Substitutions in an antibody Fv against an ArsR-type helix-turn-helix protein

The target is a protein containing an ArsR-type helix-turn-helix domain, and the binder is an antibody Fv.

Target sequence: MNYESYAVKLKTITDPKRMKIIDLLSCGEMCACDILVHFDFTQPTLSHHMKILENAGFVEVMKKGKWHHYSLNQDELKVFMTEFNQLFFNSDNCICQKNNV

Starting design: VH: QVQLQESGGGLVNLGGSMTLSCVASGFTDDDRAMSWVRQTPEKTLELVAAINSHGSATYYPDTLKGRVTISRDNAKKTLYLQMSSLNFEDTALYYCARHMDGGMVMEYWGQGTTVTVSS VL: DIELTQSPPSLPVSLGDQVSISCRSSQSLDDDEGNSFLHWYLQKPGQSPKLVIYKADDRDSGVPDRFSGSGSGTDFTLKISRVAAEDLGLYFCSQSYTAQITFGSGTKLEIK

The two are predicted to dock like this:
Amino acid sequence: MNYESYAVKLKTITDPKRMKIIDLLSCGEMCACDILVHFDFTQPTLSHHMKILENAGFVEVMKKGKWHHYSLNQDELKVFMTEFNQLFFNSDNCICQKNNV
Amino acid sequence: QVQLQESGGGLVNLGGSMTLSCVASGFTDDDRAMSWVRQTPEKTLELVAAINSHGSATYYPDTLKGRVTISRDNAKKTLYLQMSSLNFEDTALYYCARHMDGGMVMEYWGQGTTVTVSS
Amino acid sequence: DIELTQSPPSLPVSLGDQVSISCRSSQSLDDDEGNSFLHWYLQKPGQSPKLVIYKADDRDSGVPDRFSGSGSGTDFTLKISRVAAEDLGLYFCSQSYTAQITFGSGTKLEIK
Repeated sequence: MNYESYAVKLKTITDPKRMKIIDLLSCGEMCACDILVHFDFTQPTLSHHMKILENAGFVEVMKKGKWHHYSLNQDELKVFMTEFNQLFFNSDNCICQKNNV
Repeated sequence: QVQLQESGGGLVNLGGSMTLSCVASGFTDDDRAMSWVRQTPEKTLELVAAINSHGSATYYPDTLKGRVTISRDNAKKTLYLQMSSLNFEDTALYYCARHMDGGMVMEYWGQGTTVTVSS
Repeated sequence: DIELTQSPPSLPVSLGDQVSISCRSSQSLDDDEGNSFLHWYLQKPGQSPKLVIYKADDRDSGVPDRFSGSGSGTDFTLKISRVAAEDLGLYFCSQSYTAQITFGSGTKLEIK
């Protein structure tokens, strides 16, 4: 596990607005119009959050005609959750693995 | 082609309540985000409410919040607007509008239904 | 609220004229990707509004190419290169920069 890169992913989802966006997208693909009604922020503010989520690997962005649509990246989420589990639970990959003496 | 038909307008007493309906015809289209927009006697256009394509989220201007409710029944292709505590400022022509796929842009508008608030 | 100021409020024309309608926003309507969330509607006499231009310069389907939109930031223009009788009516600009959609006060395009 790369702790620096993983910590960036964790920080991404600690923001309450981005956490709510992830929760909304768990219901399926949405456009900016579907997401904006849940918040009082502007189009650039939404785009800012979505870019952060995309860069962290949580969200995929698609263009349908002239408009952006968003969905969760299920493959990346599986990886993220696997690494989260390894952090808290005993596994063969834990940091406590012995070095050769 | 999407066609929108509003109904339920008419004369209503000050402080009264009413429900407007909008039926969308054109069953080949996916459900879209929709809005109610009103046009005052001065011809000013005002957003009344918006709802996303699934009906899971709604938006109301602060001045109307608490006395207006937008809802939808996608099986019936029908949009609703419930209004209460009506005052003279609510006298207007009420349009339902269907948004573009993916945009907050009102691509299709109905013909409108008139609400007149009287004493 | 984002205020939209249209000018002129009334624009008398002859058929075939080239005209411009202005819309000014109280704040920028642009995102970081070059989109402007400013739209134009036409309400012909006795009819409901119809979309003409969205995102400042994109024509809606079926809108003639004599209609063009331009501008960014706070200043936007709708141009009609050769006014036809079917272009007469009340023009509104509108913004969707936030969920609080607002409209301009309108510009009436009418025969001299």

The site spans the target's helical residues Cys33, Asp34, Leu36, Val37 and His38, the Thr42–Pro44 stretch, loop residue Lys66 and strand residue Trp67. Binder residues carry H: (heavy) or L: (light), and unprefixed residues are the target's. Numbering is sequential along each chain, not an antibody scheme.

All structures and effects on binding here are computed, and none is measured. Each trial modifies the best design so far, called the reference, and is compared with it.

1. What does H:p.Gly103Ile do in CDR-H3? Prediction: The design ranks far higher and becomes the reference. Glycine only grazes Cys33 and Trp67, whereas isoleucine rests against Trp67, plausibly giving its indole ring a hydrophobic partner. H:Val105 and L:Tyr54 lose their contacts in this region, but CDR-H2 gains some: H:Asn52 hydrogen-bonds to the Asp34 backbone and meets Val37, and H:His54 reaches Cys27.

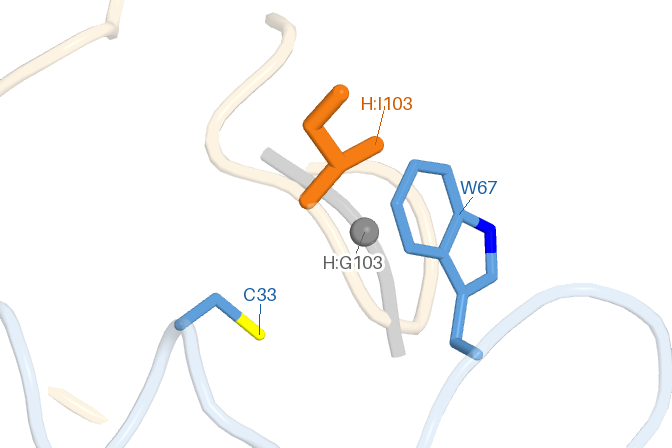
H:p.Gly103Ile beside Cys33 and Trp67, with the old side chain gray, the new one orange and target residues blue. Each close-up shows one of several predicted models, with close polar atoms joined by dashes; only those that persist from model to model count as bonds in the text.

2. How do L:p.Phe37Trp in CDR-L1 and L:p.Ser96Asp in CDR-L3 fare together? Prediction: The pair is predicted to be neutral and is not kept. Tryptophan retains the Gln43 contact and adds Trp67, without evident benefit. L:Asp96 preserves the hydrogen bond to Gln43, which uses the binder's backbone and so need not depend on the side chain.

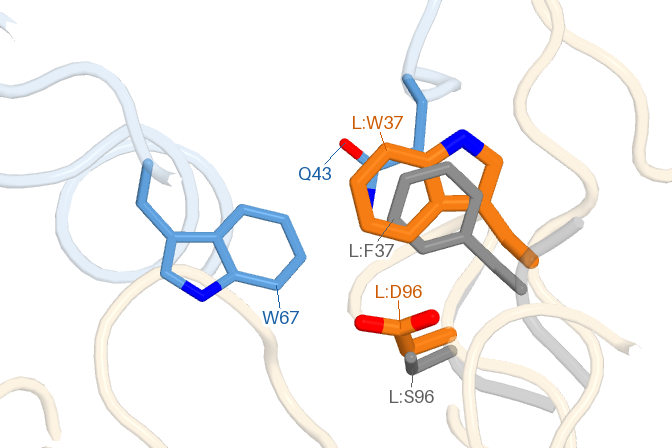
L:p.Phe37Trp and L:p.Ser96Asp with Gln43 and Trp67.

3. What follows from H:p.Ile103Phe in CDR-H3? Prediction: The design is a much poorer predicted binder, so isoleucine stays. Phenylalanine still lies against Trp67, and the only contact lost is between H:His54 and Gly28. That hardly explains so large a drop, though a broad, rigid ring may fit less well than a branched aliphatic chain.

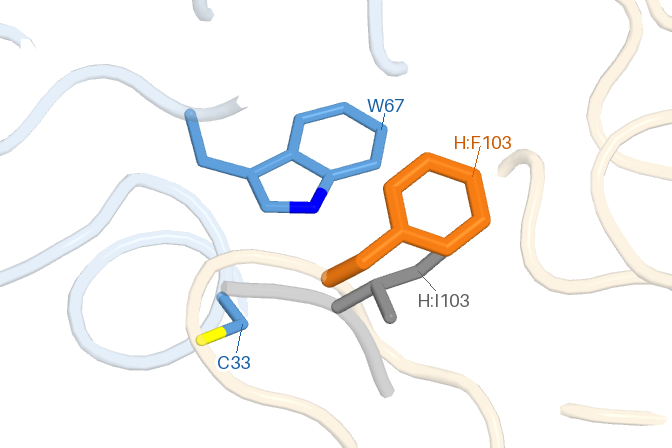
H:p.Ile103Phe with Cys33 and Trp67.

4. What is the effect of H:p.Thr58Ser in CDR-H2 with L:p.Ala99Val in CDR-L3? Prediction: The design ranks lower and is dropped. H:Ser58, like threonine, is at the fringe of Val37, and L:Val99 keeps alanine's contacts with Leu36 and Val37. However, H:His54 loses Cys27, Gly28 and its hydrogen bond to the Glu29 backbone. Either substitution could be shifting the fit.

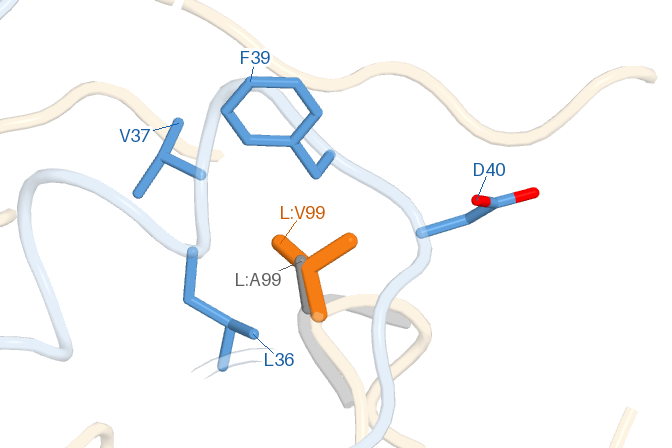
L:p.Ala99Val with Leu36, Val37, Phe39 and Asp40.

5. How does H:p.Ser56Tyr in CDR-H2 compare? Prediction: Predicted binding is reduced, and the reference stands. Serine sits just at the edge of Leu24, Cys27 and Met30. Tyrosine settles against Cys27, but H:His54 loses both Cys27 and Gly28, suggesting that the ring displaces a useful neighbor.

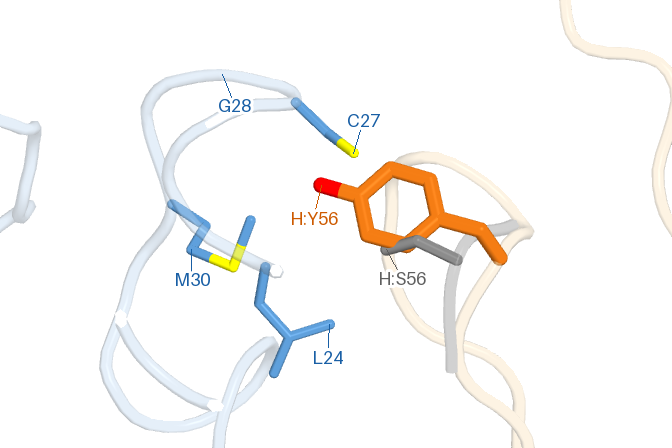
H:p.Ser56Tyr with Leu24, Cys27, Gly28 and Met30.

6. What happens with H:p.Ala57Phe in CDR-H2 and L:p.Glu33Asn in CDR-L1? Prediction: The design ranks far lower and is discarded. In the reference, H:Ala57 fits against Val37 and His38, while L:Glu33 only brushes His68. The variant cannot be placed reliably on the target. Crowding by phenylalanine is plausible, but the substitutions are not tested separately.

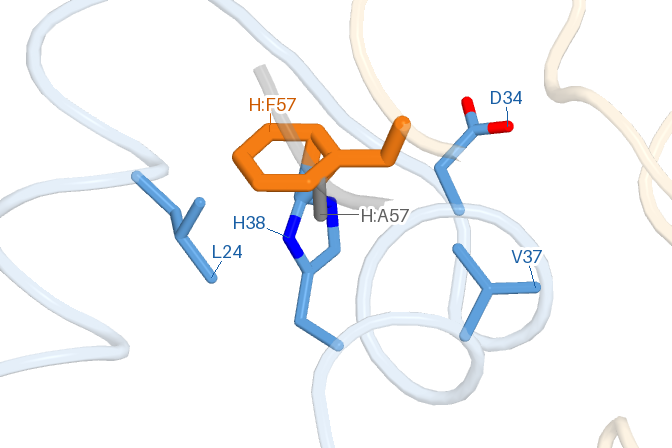
H:p.Ala57Phe with Leu24, Asp34, Val37 and His38.

7. What do H:p.Asp31Lys in CDR-H1 and H:p.Ser56Asn in CDR-H2 do? Prediction: Predicted binding is improved, and both enter the reference. H:Asn56 turns serine's marginal contacts into packing on Leu24 and Cys27, with a hydrogen bond to the Leu24 backbone. A compact amide may suit this spot better than tyrosine's ring. Neither H:Asp31 nor H:Lys31 touches the target consistently, but the charge reversal could still contribute, so credit belongs to the pair.

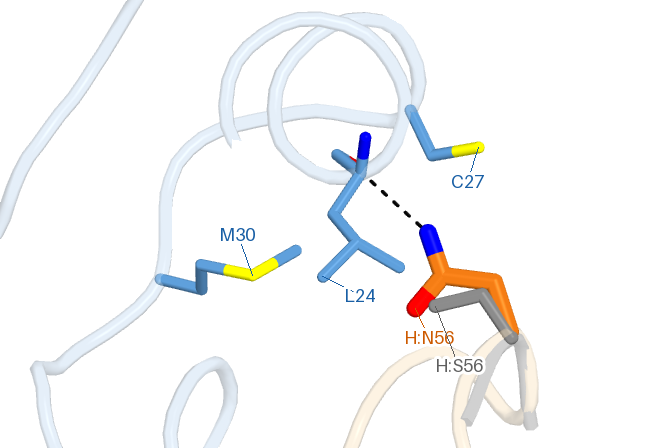
H:p.Ser56Asn with Leu24, Cys27 and Met30.

8. What comes of H:p.Ala33Leu in CDR-H1? Prediction: The design is a better predicted binder and becomes the reference. Alanine scarcely reaches Asp34, whereas leucine nestles against Cys33 and Val37, probably filling a nonpolar gap. H:Tyr59 loses its packing on Val37 and H:Met104 leaves Cys33, while L:Gln100 gains a hydrogen bond to the Phe39 backbone and contact with Asp40.

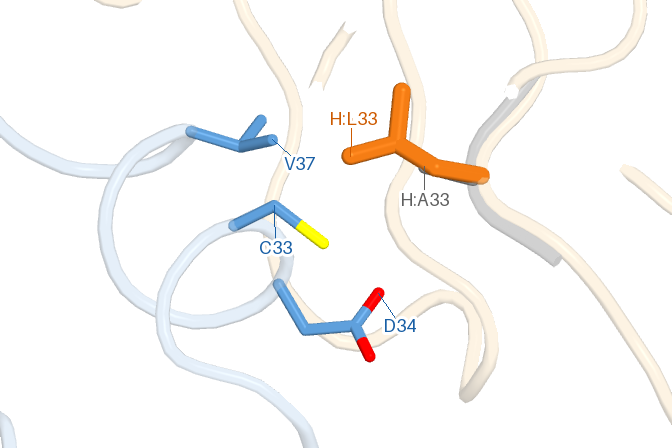
H:p.Ala33Leu with Cys33, Asp34 and Val37.

9. How does L:p.Phe37Tyr in CDR-L1 fare alone? Prediction: Predicted binding is essentially unchanged, and phenylalanine stays. In this reference it touches Gln43 and Trp67. Tyrosine keeps only Gln43, and the salt bridge from L:Asp58 to Lys66 disappears. Neither lost contact seems essential.

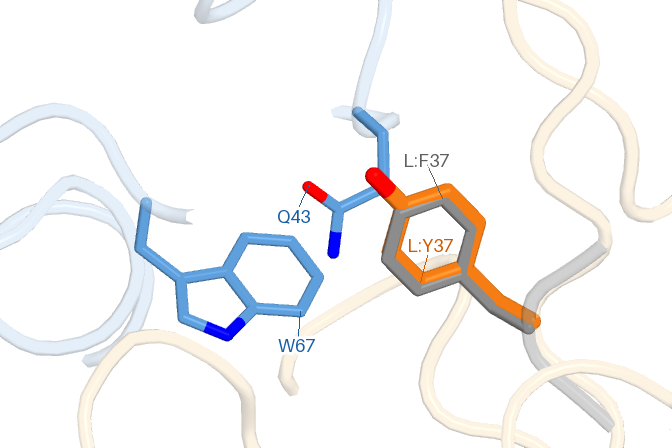
L:p.Phe37Tyr with Gln43 and Trp67.

10. What is the result of H:p.Asn52Arg with H:p.His54Asn, both in CDR-H2? Prediction: The pair is predicted to be strongly deleterious and is not kept. H:Asn52 hydrogen-bonds to the Asp34 backbone and lies against Val37. H:His54 bonds to the Cys27 and Glu29 backbones and touches Gly28 and Met30. No dependable complex emerges for the variant. Backbone hydrogen bonds demand precise reach, which either the longer arginine or the shorter asparagine could upset.

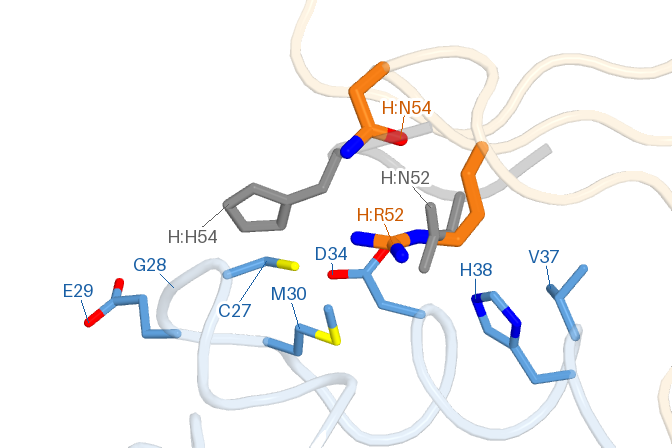
H:p.Asn52Arg and H:p.His54Asn with Cys27, Gly28, Glu29, Met30, Asp34, Val37 and His38.

11. What happens when L:p.Phe37Tyr in CDR-L1 accompanies L:p.Ala99Val in CDR-L3? Prediction: The design is predicted to bind much worse and is dropped. Tyrosine again loses Trp67, and valine keeps Val37 but loses Leu36. H:His54 also loses its packing on Cys27, and H:Met104 leaves Val37. Since tyrosine alone is neutral in trial 9, suspicion falls on valine's branched bulk, by itself or in this combination.

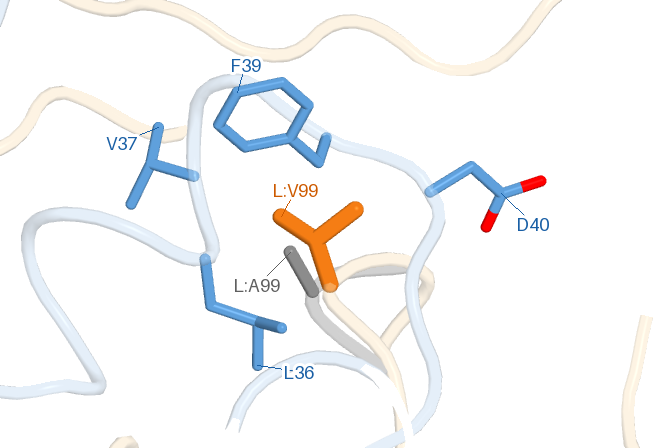
L:p.Ala99Val with Leu36, Val37, Phe39 and Asp40.

12. What does H:p.Thr58His do in CDR-H2? Prediction: The substitution is predicted to be neutral, so the reference stands. Both side chains only skim Val37. The position appears peripheral enough to accept a ring without gaining from it.

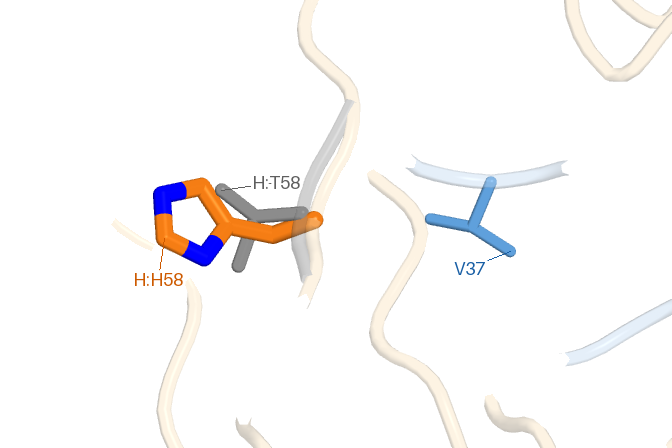
H:p.Thr58His with Val37.

13. How does H:p.Leu33Lys in CDR-H1 compare? Prediction: The design ranks far lower, and leucine stays. Lysine keeps Cys33 but loses Val37. L:Gln100 lets go of Phe39 and Asp40, and L:Ala99 of Leu36, although H:Met104 picks up Cys33 and Leu36. No salt bridge forms with nearby Asp34, so the likely cost is an unpaired charge on a nonpolar patch.

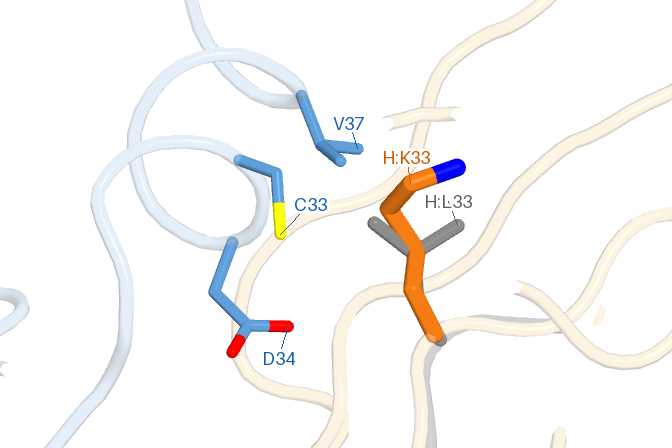
H:p.Leu33Lys with Cys33, Asp34 and Val37.

14. What follows from H:p.Leu33Tyr in CDR-H1 with H:p.Ile103Trp in CDR-H3? Prediction: Predicted binding is greatly reduced, and neither is kept. Large aromatics replace the aliphatic contacts with Cys33, Val37 and Trp67, leaving the binding arrangement uncertain. Excess bulk would agree with trial 3, but the blame cannot be divided.

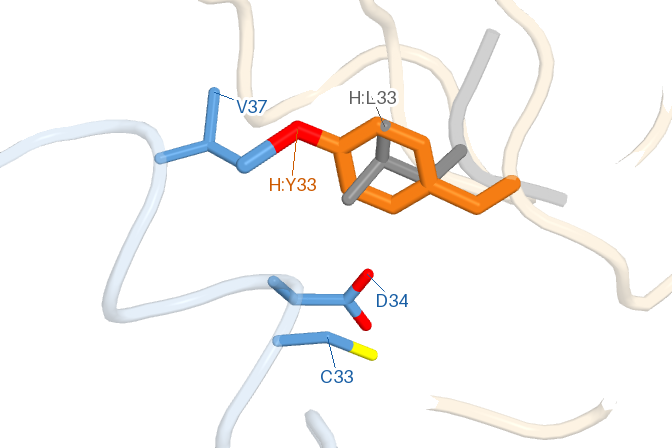
H:p.Leu33Tyr with Cys33, Asp34 and Val37.

15. What is the effect of H:p.Tyr59Asp in CDR-H2? Prediction: The design ranks about the same and is not adopted. Tyrosine is only loosely in touch with Val37 in this reference, so its ring seems dispensable. Aspartate packs against Val37, while the L:Asp58 salt bridge to Lys66 again disappears without evident penalty.

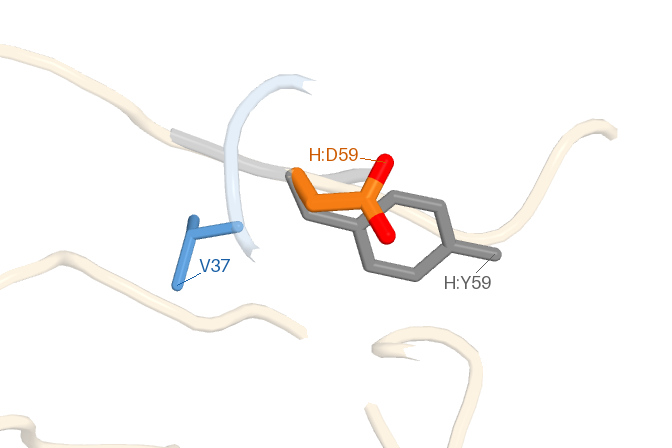
H:p.Tyr59Asp with Val37.

16. What comes of H:p.Ala57Leu in CDR-H2? Prediction: The design is a far poorer predicted binder, so alanine stays. Leucine keeps His38 but trades Val37 for Leu24. H:Asn52 loses Val37 and its hydrogen bond to the Asp34 backbone, and H:His54 loses its bond to the Cys27 backbone. The larger side chain probably pries the loop away, consistent with trial 6.

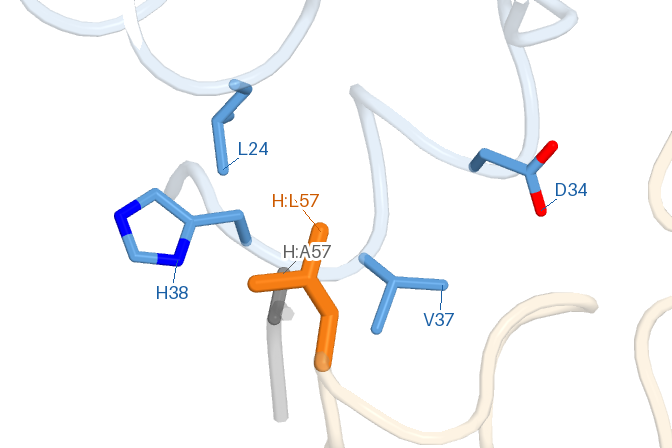
H:p.Ala57Leu with Leu24, Asp34, Val37 and His38.

17. How does L:p.Tyr97Lys in CDR-L3 fare? Prediction: It is predicted to be deleterious and is not kept. Lysine retains Thr42, Pro44 and the backbone-to-backbone hydrogen bond with Gln43, but not tyrosine's packing on Gln43. Also lost are the L:Ser96 bond to Gln43, the L:Ala99 contact with Leu36 and the Lys66 salt bridge. A flat ring may seat this loop better than a flexible, charged chain.

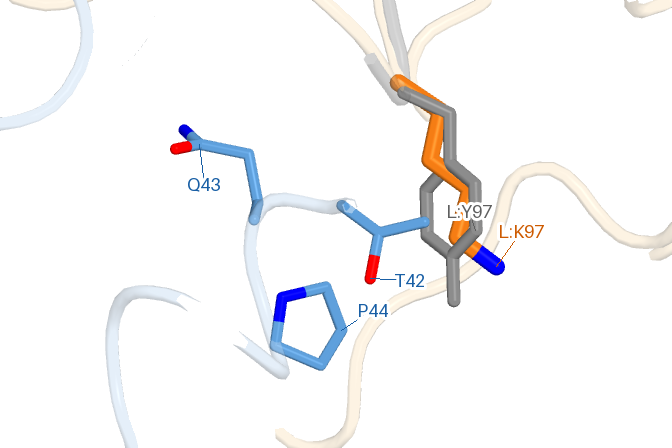
L:p.Tyr97Lys with Thr42, Gln43 and Pro44.

18. What do H:p.Ser53Asp in CDR-H2 and L:p.Ala99Tyr in CDR-L3 do? Prediction: The design ranks far lower and is discarded. H:Ser53 hydrogen-bonds to Asp34 through both backbone and side chain, and L:Ala99 lies against Leu36 and Val37. The variant has no trustworthy modelled position. Aspartate could repel Asp34 and tyrosine could crowd the helix, but neither effect is isolated.

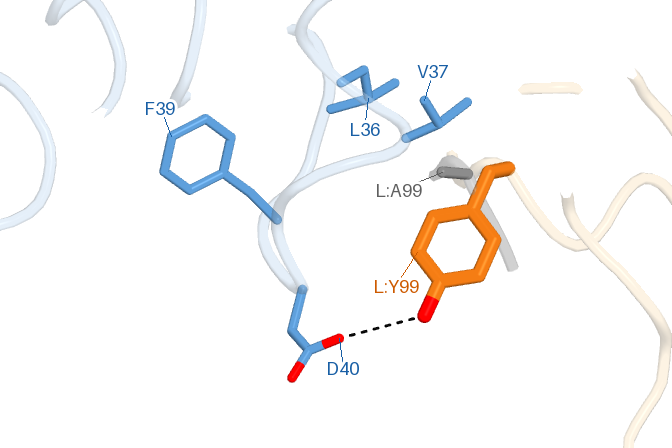
L:p.Ala99Tyr with Leu36, Val37, Phe39 and Asp40.

The best design comes from trial 8 and carries H:p.Asp31Lys, H:p.Ala33Leu, H:p.Ser56Asn and H:p.Gly103Ile. It is predicted to bind far better than the starting design, with a confidently modelled interface.

Final design: VH: QVQLQESGGGLVNLGGSMTLSCVASGFTDDKRLMSWVRQTPEKTLELVAAINSHGNATYYPDTLKGRVTISRDNAKKTLYLQMSSLNFEDTALYYCARHMDGIMVMEYWGQGTTVTVSS VL: DIELTQSPPSLPVSLGDQVSISCRSSQSLDDDEGNSFLHWYLQKPGQSPKLVIYKADDRDSGVPDRFSGSGSGTDFTLKISRVAAEDLGLYFCSQSYTAQITFGSGTKLEIK

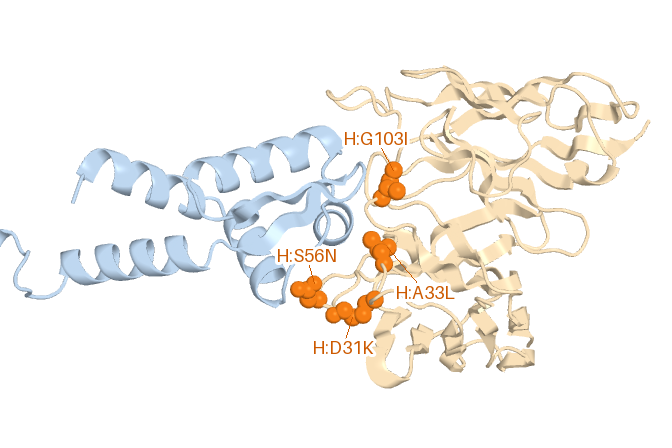
The final complex, with the target pale blue, the binder pale orange and side chains differing from the start as orange spheres.

Against this target, the predictions favor medium-sized aliphatic side chains at two places: H:Ile103 on Trp67, and H:Leu33 on Cys33 and Val37. They favor compact polar groups in CDR-H2, where H:Asn52, H:His54 and H:Asn56 bond to the target's backbone and H:Ser53 bonds to Asp34. Alanine appears best suited to H:57 and, less certainly, L:99, both beside Val37. L:Tyr97 covers Thr42 through Pro44 and is preferred to lysine.

The predictions argue against aromatics at H:103 and H:56, lysine at H:33, extra bulk at H:57 and probably L:99, and changes that loosen the CDR-H2 hydrogen bonds. H:58, H:59 and the aromatic at L:37 show some tolerance, and the Lys66 salt bridge appears optional.